The target is a bacterial protein containing a DRBM domain, and the sequence used here may cover only one domain of it. The binding site spans several beta strands and the loop at the start of the chain.

Target sequence: MPKPEEYSERKTQLAGWPVNIVTFRLGAVYHTTIDNTDPGAWVVKAQGASKQASESKALQEAELLLEKVKKSKPPTGCTSVPGF

Starting nanobody (VHH): QVQLVESGGGLVQAGGSLRLSCAASGFTFSAHFFGWYRQAPGKQRELVAAITKFGIPYYADFVEGRFTISRGNAKNTVYLQMNSLSVEDTAVYYCATWDFEGDTSPYEYWGQGTQVTVSS

Folding the sequences together gives this model.
């Protein structure tokens, strides 16, 4: 029966944004999420065969998302950000 | 003391819907990771869905978009909305949480379970 193992949680900053990073293993699969600690949270979810693979993929996806947010500050009538 | 109490189970026709609730007490609800598991007769208990303390959901592949896990921190309750139910979903559904403090295996807590029966 898969239950959460190797649970870890940390708070850090990505490009000046405060984020929560959570990683845990269910069976053979590691899951990582990154969300904004402030209201209006965005979420990145990744998985991998190891803690490092899962976290690296999540961090890479978060960096791409943050680049879009910085470049596309919305005017009135804005479009949604992919992956939220 | 930690308590998890499931409710909302019952008999439902195939294609129908049920909403399960897990009322939690005896700990700081908002700091906890929760899971819904199920066990059919003669089968191993299996993960259905999980939700982090930040509200981020995970689902087993067999859920196929039919179920939604959520949490109401103001009500200290975790929910499982189950839609498009089939006979294969018949099982006892259990709510679970884990205490990850310390340097040993996480201490786990389980509810008593609620029966879900899907008729054709």
């Amino acid at each position: 029966m898969p239950k959460p193992e190797e649970y870890s949680e940390r708070k850090t900053q990505l490009a000046g944004w405060p984020v929560n990073i959570v990683t845990f293993r269910l069976g053979a699969v590691y899951h990582t999420t990154i969300d904004n600690t402030d209201p209006g949270a965005w979420v990145v979810k990744a998985q991998g065969a190891s803690k490092q693979a899962s976290e690296s993929k999540a961090l890479q996806e978060a960096e791409l998302l943050l680049e879009k947010v910085k470049k596309s500050k919305p005017p009135t009538g804005c479009t949604s950000v992919p992956g939220f | 003391q930690v308590q998890l109490v499931e409710s909302g189970g019952g008999l439902v026709q195939a294609g129908g819907s049920l909403r399960l609730s897990c009322a939690a007490s005896g700990f700081t609800f908002s700091a906890h990771f929760f899971g819904w598991y199920r066990q059919a007769p003669g089968k191993q208990r299996e993960l259905v869905a999980a939700i982090t303390k930040f509200g981020i959901p995970y689902y087993a592949d067999f859920v196929e978009g039919r179920f939604t896990i959520s949490r109401g921190n103001a009500k200290n309750t975790v929910y499982l909305q189950m839609n498009s139910l089939s006979v294969e979903d018949t099982a006892v559904y259990y709510c679970a949480t884990w205490d990850f403090e310390g340097d040993t295996s996480p201490y786990e807590y389980w509810g008593q379970g609620t029966q879900v029966t899907v008729s054709s």

Numbering runs sequentially along each chain, without an antibody scheme. All structures and effects on binding described here are computed predictions, and none is a laboratory measurement.

The binder's CDR2 loop lies across the target's strands, while CDR3 and framework residues meet the target's Met1 to Tyr7 segment. Binder Phe33, in CDR1, touches both regions. Each step mutates the best binder so far, called the incumbent.

Q: In CDR3, Trp98 rests against target Lys3 and Pro4, and Pro106 grazes that same proline. What do Trp98Tyr and Pro106Leu do?

A: Predicted binding is reduced, and the variant cannot be placed reliably. A smaller ring may cover the target's loop less well, though losing a stiffening proline could also matter.

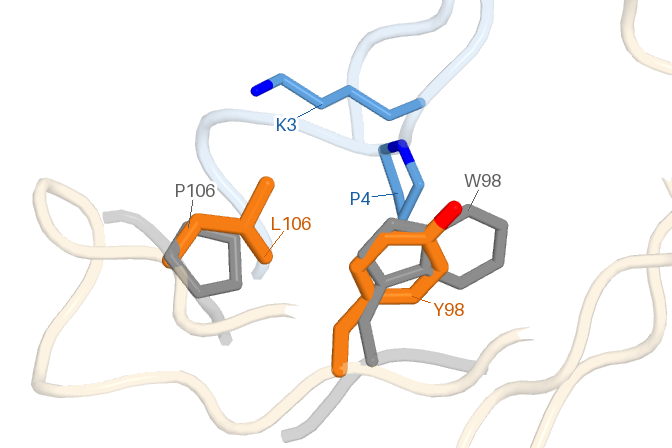
Trp98Tyr and Pro106Leu beside target Lys3 and Pro4, with old side chains gray, new ones orange and target residues blue. In every panel, a dashed line is a polar contact in that particular model; the discussion ignores those that don't recur across predictions.

Q: Binder Thr52 brushes target Phe24, while CDR3's Asp103 and Tyr107 have no lasting partner. How do Thr52His, Asp103Ser and Tyr107Asp fare?

A: They greatly reduce predicted binding. No dependable complex emerges, and the sparse original contacts do not explain the loss.

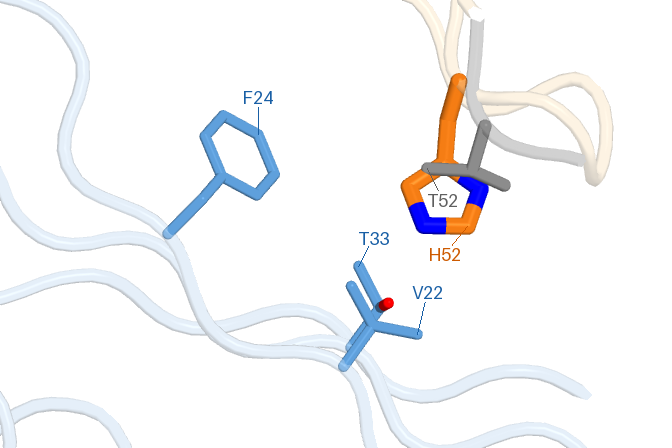
Thr52His near target Val22, Phe24 and Thr33.

Q: Binder Phe33 sits against target Pro4, Tyr7 and Phe24, and binder Ile56 against target Thr33, Asp35, Val43 and Lys45. What follows from Phe33Tyr with Ile56Pro?

A: Predicted binding is sharply reduced, leaving the binder's position uncertain. The added hydroxyl may be costly to bury, and proline may distort CDR2 while giving up isoleucine's reach.

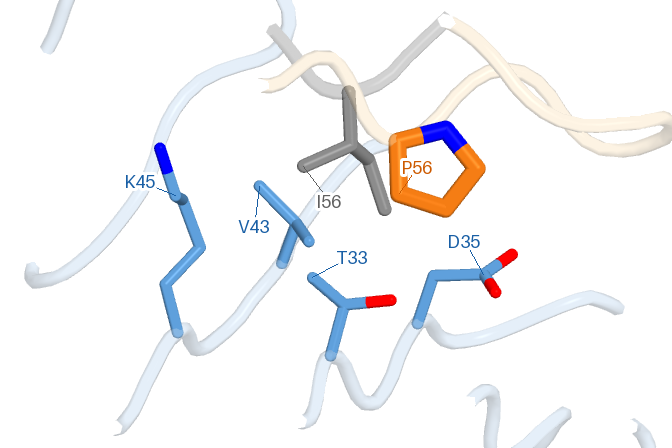
Ile56Pro among target Thr33, Asp35, Val43 and Lys45.

Q: In CDR2, Phe54 covers target Asn20, Val22 and Asp35, while the binder's Tyr58 covers target Phe24, His31, Thr33 and Lys45. What about Phe54Tyr and Tyr58Phe?

A: Predicted binding is greatly improved, and this variant becomes the incumbent. Both rings keep their partners, and Tyr54 adds a hydrogen bond to target Lys11. A hydroxyl plausibly suits the polar patch around position 54, while shedding one may make ring 58 easier to bury. Neither mutation can be credited separately.

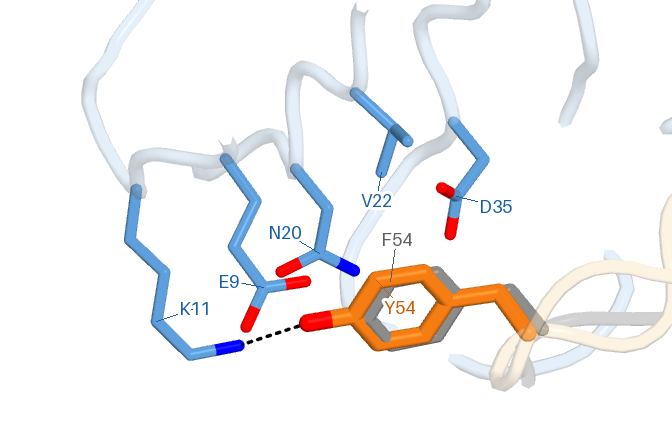
Phe54Tyr with target Glu9, Lys11, Asn20, Val22 and Asp35.

Q: Binder His32 makes no stable contact, and Thr52 still skims target Phe24. What happens with His32Tyr and Thr52Asn?

A: The pair strongly reduces predicted binding. Tyr32 finds no partner, and Asn52 just reaches target Thr33. Binder Tyr54 gains contact with target Glu9, but binder Ile56 and Phe58 lose their packing against target Lys45, suggesting that CDR2 sits differently.

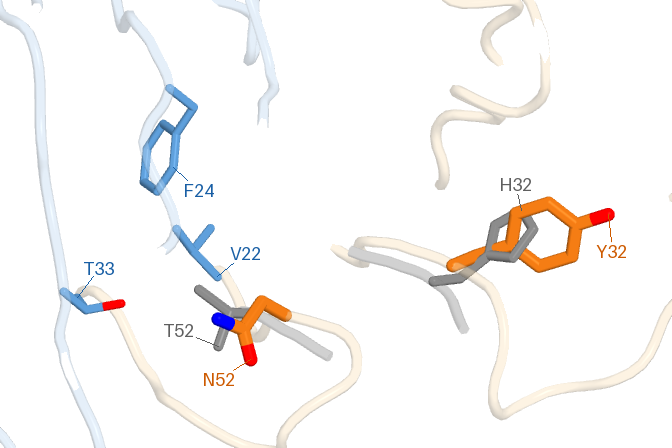
Thr52Asn and His32Tyr with target Val22, Phe24 and Thr33.

Q: None of CDR3's Thr104, Pro106 and Tyr107 steadily touches the target in the incumbent. What is the effect of Thr104Asp, Pro106Glu and Tyr107Asp?

A: Predicted binding is essentially unchanged, so the incumbent stays. Binder Tyr54 again picks up target Glu9. The new acidic side chains find no partners and probably face water, where charge is easily accommodated.

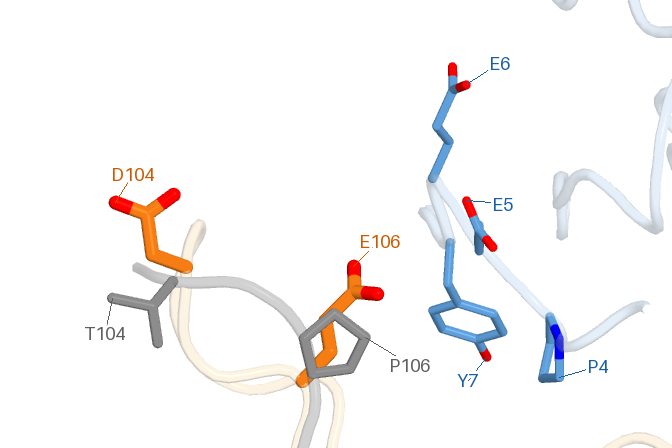
Pro106Glu and Thr104Asp with target Pro4, Glu5, Glu6 and Tyr7.

Q: Suppose Thr52Asn, at the light contact with target Phe24, comes with Thr104Ser, at a position without a partner. What then?

A: Predicted binding is heavily reduced. Asn52 grazes target Thr33 and binder Ser104 stays free. Tyr54 gains target Glu9, while binder Phe58 loses target Lys45. The resemblance to the earlier asparagine step points to Thr52Asn as the likely cause.

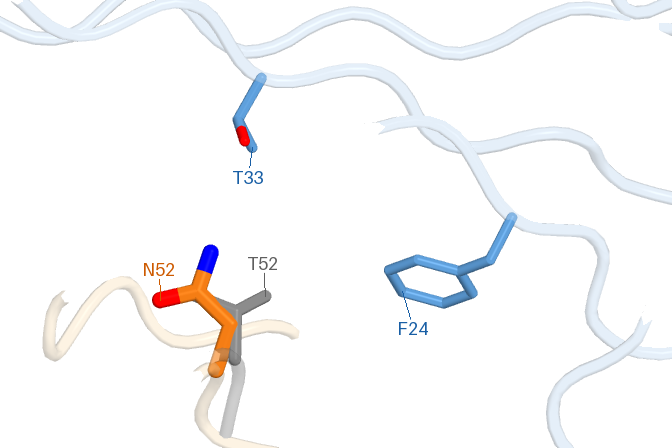
Thr52Asn beside target Phe24 and Thr33.

Q: Binder Phe33 and Phe100 share target Pro4 and Tyr7, and binder Tyr54 bonds to target Lys11. How does the design respond to Phe33Tyr, Tyr54Ser and Phe100Trp?

A: There is a large reduction in predicted binding, with no trustworthy arrangement of the chains. Serine is probably too short to replace tyrosine, and the two enlarged rings may crowd the target's loop.

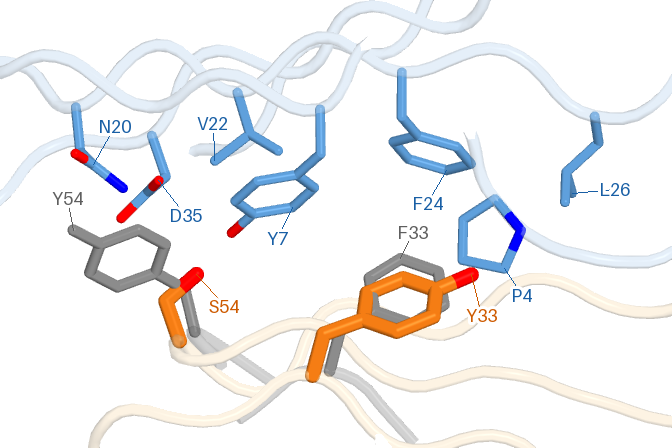
Phe33Tyr and Tyr54Ser with target residues including Pro4, Tyr7, Asn20 and Phe24.

Q: Binder Ala31, Asp103 and Ser105 all lack a regular target contact. What comes of Ala31Thr, Asp103Ser and Ser105Ile?

A: Predicted binding is improved, and all three mutations pass into the new incumbent. None of the new side chains steadily touches the target. Binder Tyr54 now packs against target Glu9, but that packing also appears in steps that bring no gain, so the contacts leave the improvement unexplained.

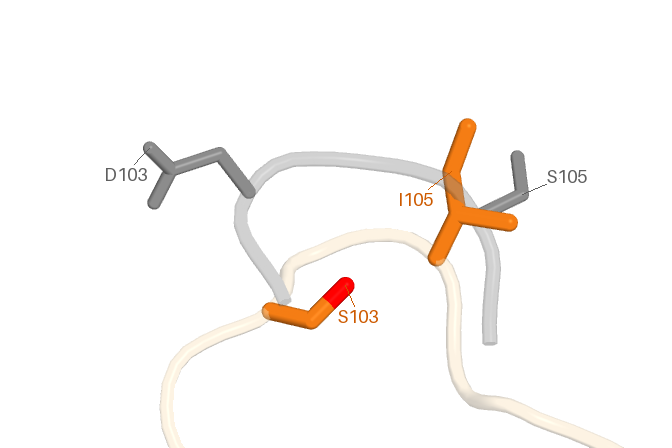
Asp103Ser and Ser105Ile, with the old binder laid onto the new pose and no target residue close enough to draw.

Q: Binder Phe33 spans target Pro4, Tyr7 and Phe24, and binder Thr52 now rests on that phenylalanine too. What do Phe33Met and Thr52Met bring?

A: They markedly reduce predicted binding. Met52 reaches target Val22 as well as Phe24, but binder Met33 loses target Tyr7. Binder Tyr54 also loses its packing on target Glu9 and its bond to Lys11, and binder Leu47 leaves target Pro2. A flexible chain may be a poor substitute for the flat ring at 33.

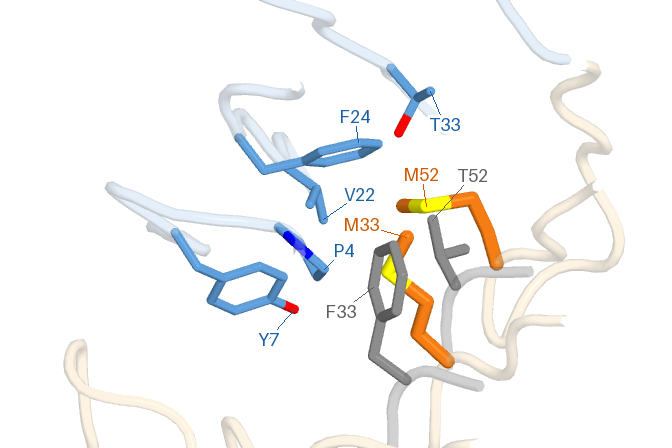
Phe33Met and Thr52Met with target Pro4, Tyr7, Val22, Phe24 and Thr33.

Q: Binder Tyr54 now hydrogen-bonds to target Glu9 and Lys11, while rings 33 and 100 lie against target Pro4 and Tyr7. Where do Phe33Val, Tyr54Lys and Phe100Leu lead?

A: Predicted binding is severely reduced, and the complex is uncertain. Removing three rings probably sacrifices packing surface, and the new lysine could be repelled by target Lys11.

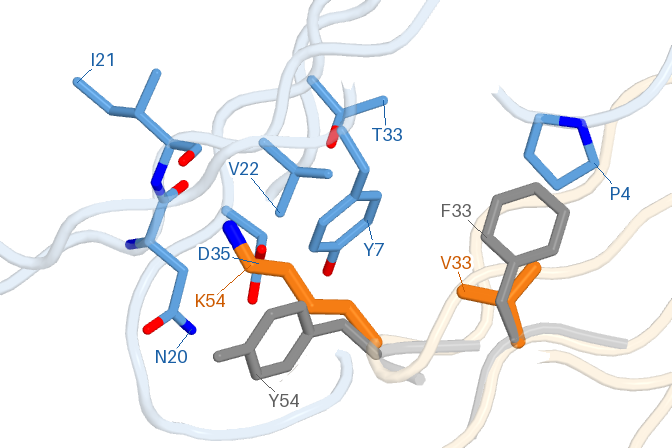
Tyr54Lys and Phe33Val laid onto the earlier pose, near target residues including Pro4, Tyr7, Asn20 and Asp35.

Q: Binder Thr52 leans on target Phe24, and binder Asp99 has no consistent partner. How do Thr52His and Asp99Ser turn out?

A: They leave predicted binding about unchanged and are not kept. His52 trades target Phe24 for packing on Val22 and a hydrogen bond to Thr33, perhaps an even exchange. The earlier loss involving Thr52His therefore seems to depend on the surrounding sequence.

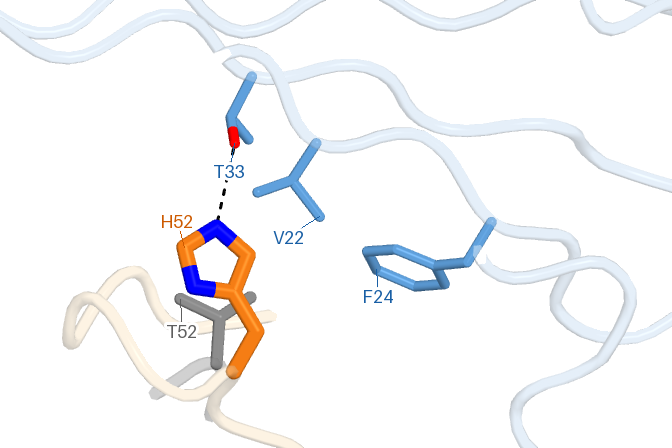
Thr52His alongside target Val22, Phe24 and Thr33.

Q: Binder Phe33 and Phe58 both meet target Phe24, and binder Ile56 lies over target Val43 and its neighbours. What about Phe33Asp, Ile56Tyr and Phe58Tyr?

A: Predicted binding is greatly reduced, with no reliable docking. Aspartate would bury a charge among nonpolar rings, and Tyr56 may be too bulky. Phe58Tyr also reverses part of an earlier favorable pair.

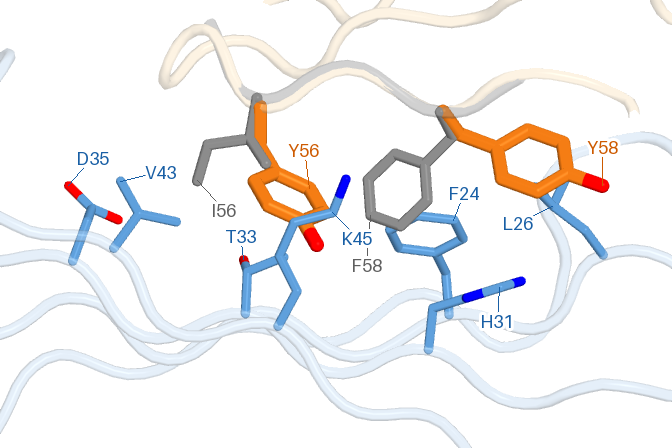
Phe58Tyr and Ile56Tyr laid onto the earlier pose, near target residues including Phe24, His31, Val43 and Lys45.

Q: What if Thr52Asn, at the contact with target Phe24, is paired with Glu101Lys, at a CDR3 position with no steady partner?

A: A steep reduction in predicted binding follows, and no clear placement is found. The charge reversal may contribute, but Asn52 has now fared badly with three different companions. Perhaps it offers neither threonine's packing nor histidine's reach.

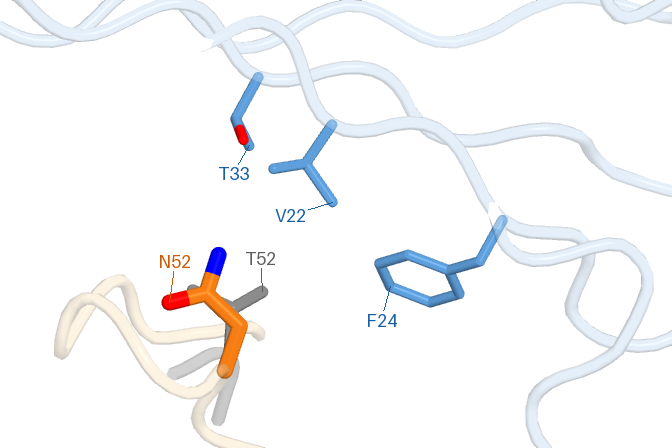
Thr52Asn near target Val22, Phe24 and Thr33.

Q: The backbone of binder Pro57 hydrogen-bonds to target Lys45, and binder Phe100 covers target Pro4 and Tyr7. What results from Pro57Leu and Phe100Pro?

A: Predicted binding is strongly reduced, and the new contacts cannot be read with confidence. Losing proline may loosen CDR2, while introducing it at 100 removes an aromatic surface and could bend CDR3.

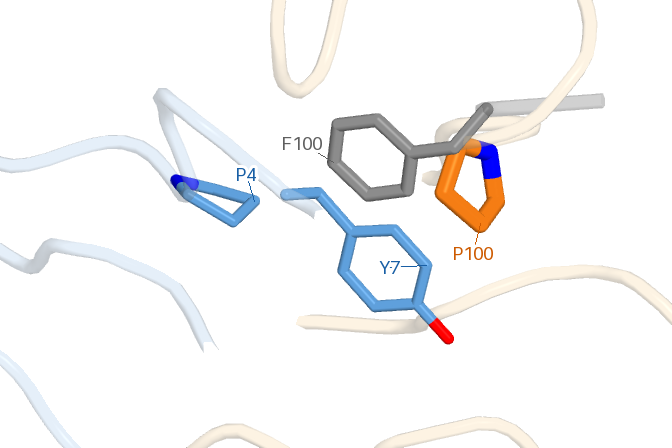
Phe100Pro laid onto the earlier pose, beside target Pro4 and Tyr7.

Q: Binder Phe33, Thr52 and Phe58 all converge on target Phe24. How do Phe33Gln, Thr52Ser and Phe58Arg perform?

A: Together they sharply reduce predicted binding, and no convincing complex forms. More polar side chains probably suit that ring poorly, and arginine would bring positive charge near target Lys45.

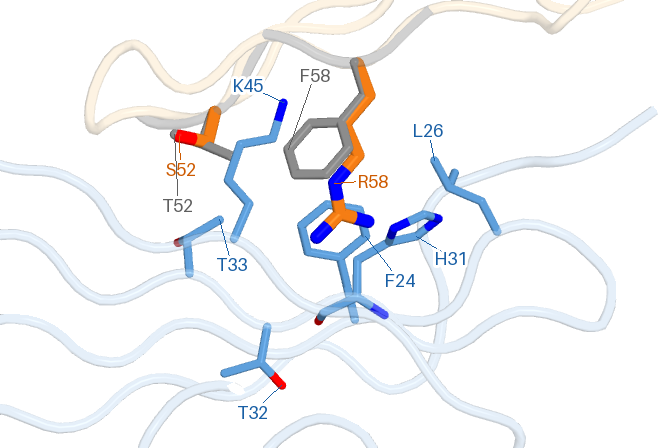
Phe58Arg and Thr52Ser laid onto the earlier pose, near target residues including Phe24, His31, Thr33 and Lys45.

Q: Phe33Tyr alters the ring against target Pro4, Tyr7 and Phe24, and Pro57Leu alters the residue whose backbone bonds to target Lys45. What is their joint effect?

A: Predicted binding is much reduced, with the binder's placement in doubt. Each variant carrying Tyr33 has done poorly, consistent with an unwelcome buried hydroxyl, although none isolates it.

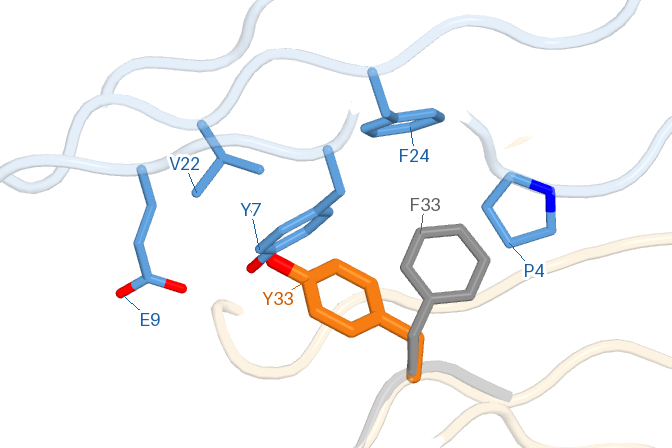
Phe33Tyr laid onto the earlier pose, with target Pro4, Tyr7, Glu9, Val22 and Phe24.

Q: Binder Phe33 links the target's loop and strands, and binder Phe58 touches target Phe24, His31, Thr33 and Lys45. What do Phe33Trp and Phe58Ile change?

A: Predicted binding is reduced by a wide margin. Trp33 adds target Val22, and binder Thr104 gains packing and a backbone hydrogen bond with target Glu6. However, Ile58 retains only target Phe24, and binder Leu47 and Glu108 lose packing on target Pro2 and Lys3, respectively. The additions apparently cannot offset these losses.

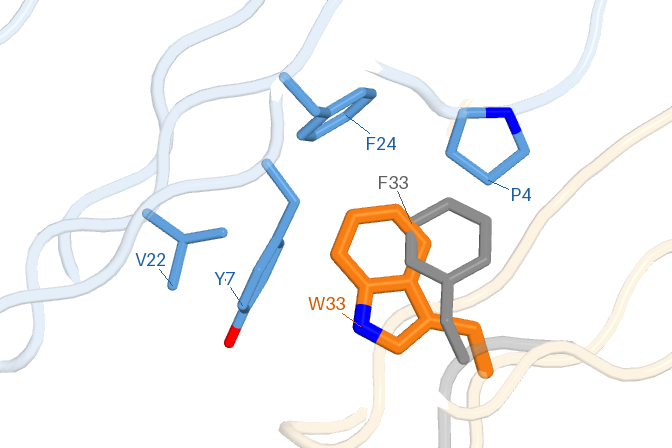
Phe33Trp among target Pro4, Tyr7, Val22 and Phe24.

Q: Binder Tyr54 bonds to target Glu9 and Lys11, and binder Phe100 rests on target Pro4 and Tyr7. What happens with Tyr54Thr and Phe100Asn?

A: They greatly reduce predicted binding, leaving no dependable structure. Threonine keeps a hydroxyl but probably cannot reach the same partners, and asparagine offers little nonpolar surface.

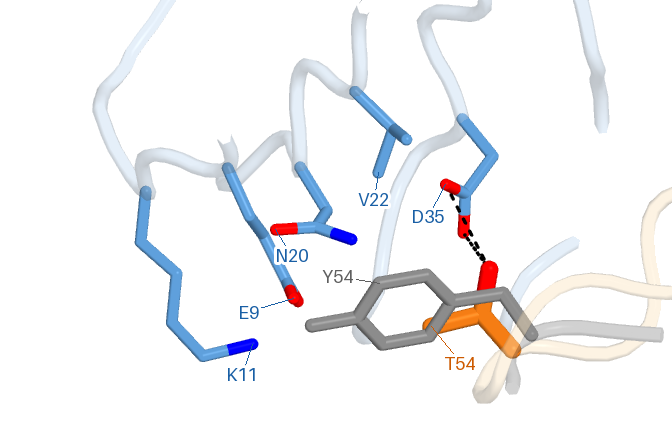
Tyr54Thr with target Glu9, Lys11, Asn20, Val22 and Asp35.

The best design overall carries Ala31Thr, Phe54Tyr, Tyr58Phe, Asp103Ser and Ser105Ile. Its predicted binding is greatly improved over the start, and its interface is modelled with confidence.

Final sequence: QVQLVESGGGLVQAGGSLRLSCAASGFTFSTHFFGWYRQAPGKQRELVAAITKYGIPFYADFVEGRFTISRGNAKNTVYLQMNSLSVEDTAVYYCATWDFEGSTIPYEYWGQGTQVTVSS

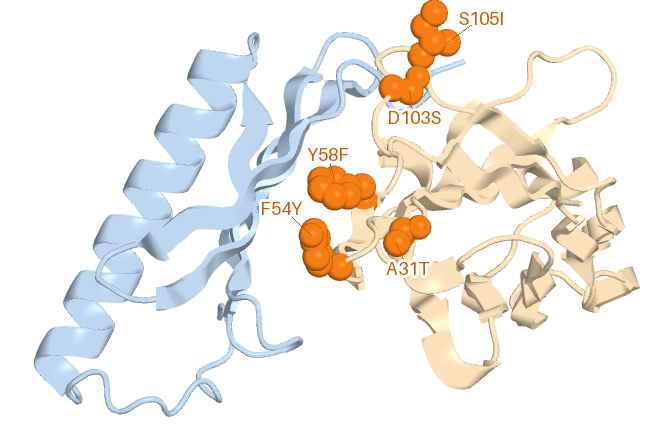
The final complex, with the target pale blue, the binder pale orange and side chains that differ from the start as orange spheres.

Against the target's strands, the predictions favor a CDR2 with tyrosine at 54, reaching target Glu9 and Lys11, together with phenylalanine at 58, over target Phe24 and its neighbours. Around them, Thr52 and Ile56 provide packing, Lys53 forms a salt bridge with target Glu9, and the Pro57 backbone bonds to target Lys45.

Against the target's opening loop, they favor aromatic side chains on the binder: Phe33, Trp98 and Phe100. Binder Glu108 pairs with target Lys3, and framework Tyr37, Arg45 and Trp110 surround target Met1, although no step tests these four positions.

The predictions argue against asparagine at binder position 52, replacing Phe33, stripping the rings from 54, 58 or 100, and adding or removing prolines at the interface, with the caution that every mutation comes in combination. Binder positions without steady target contact, such as 31 and 103 to 107, appear to offer the most room for variation.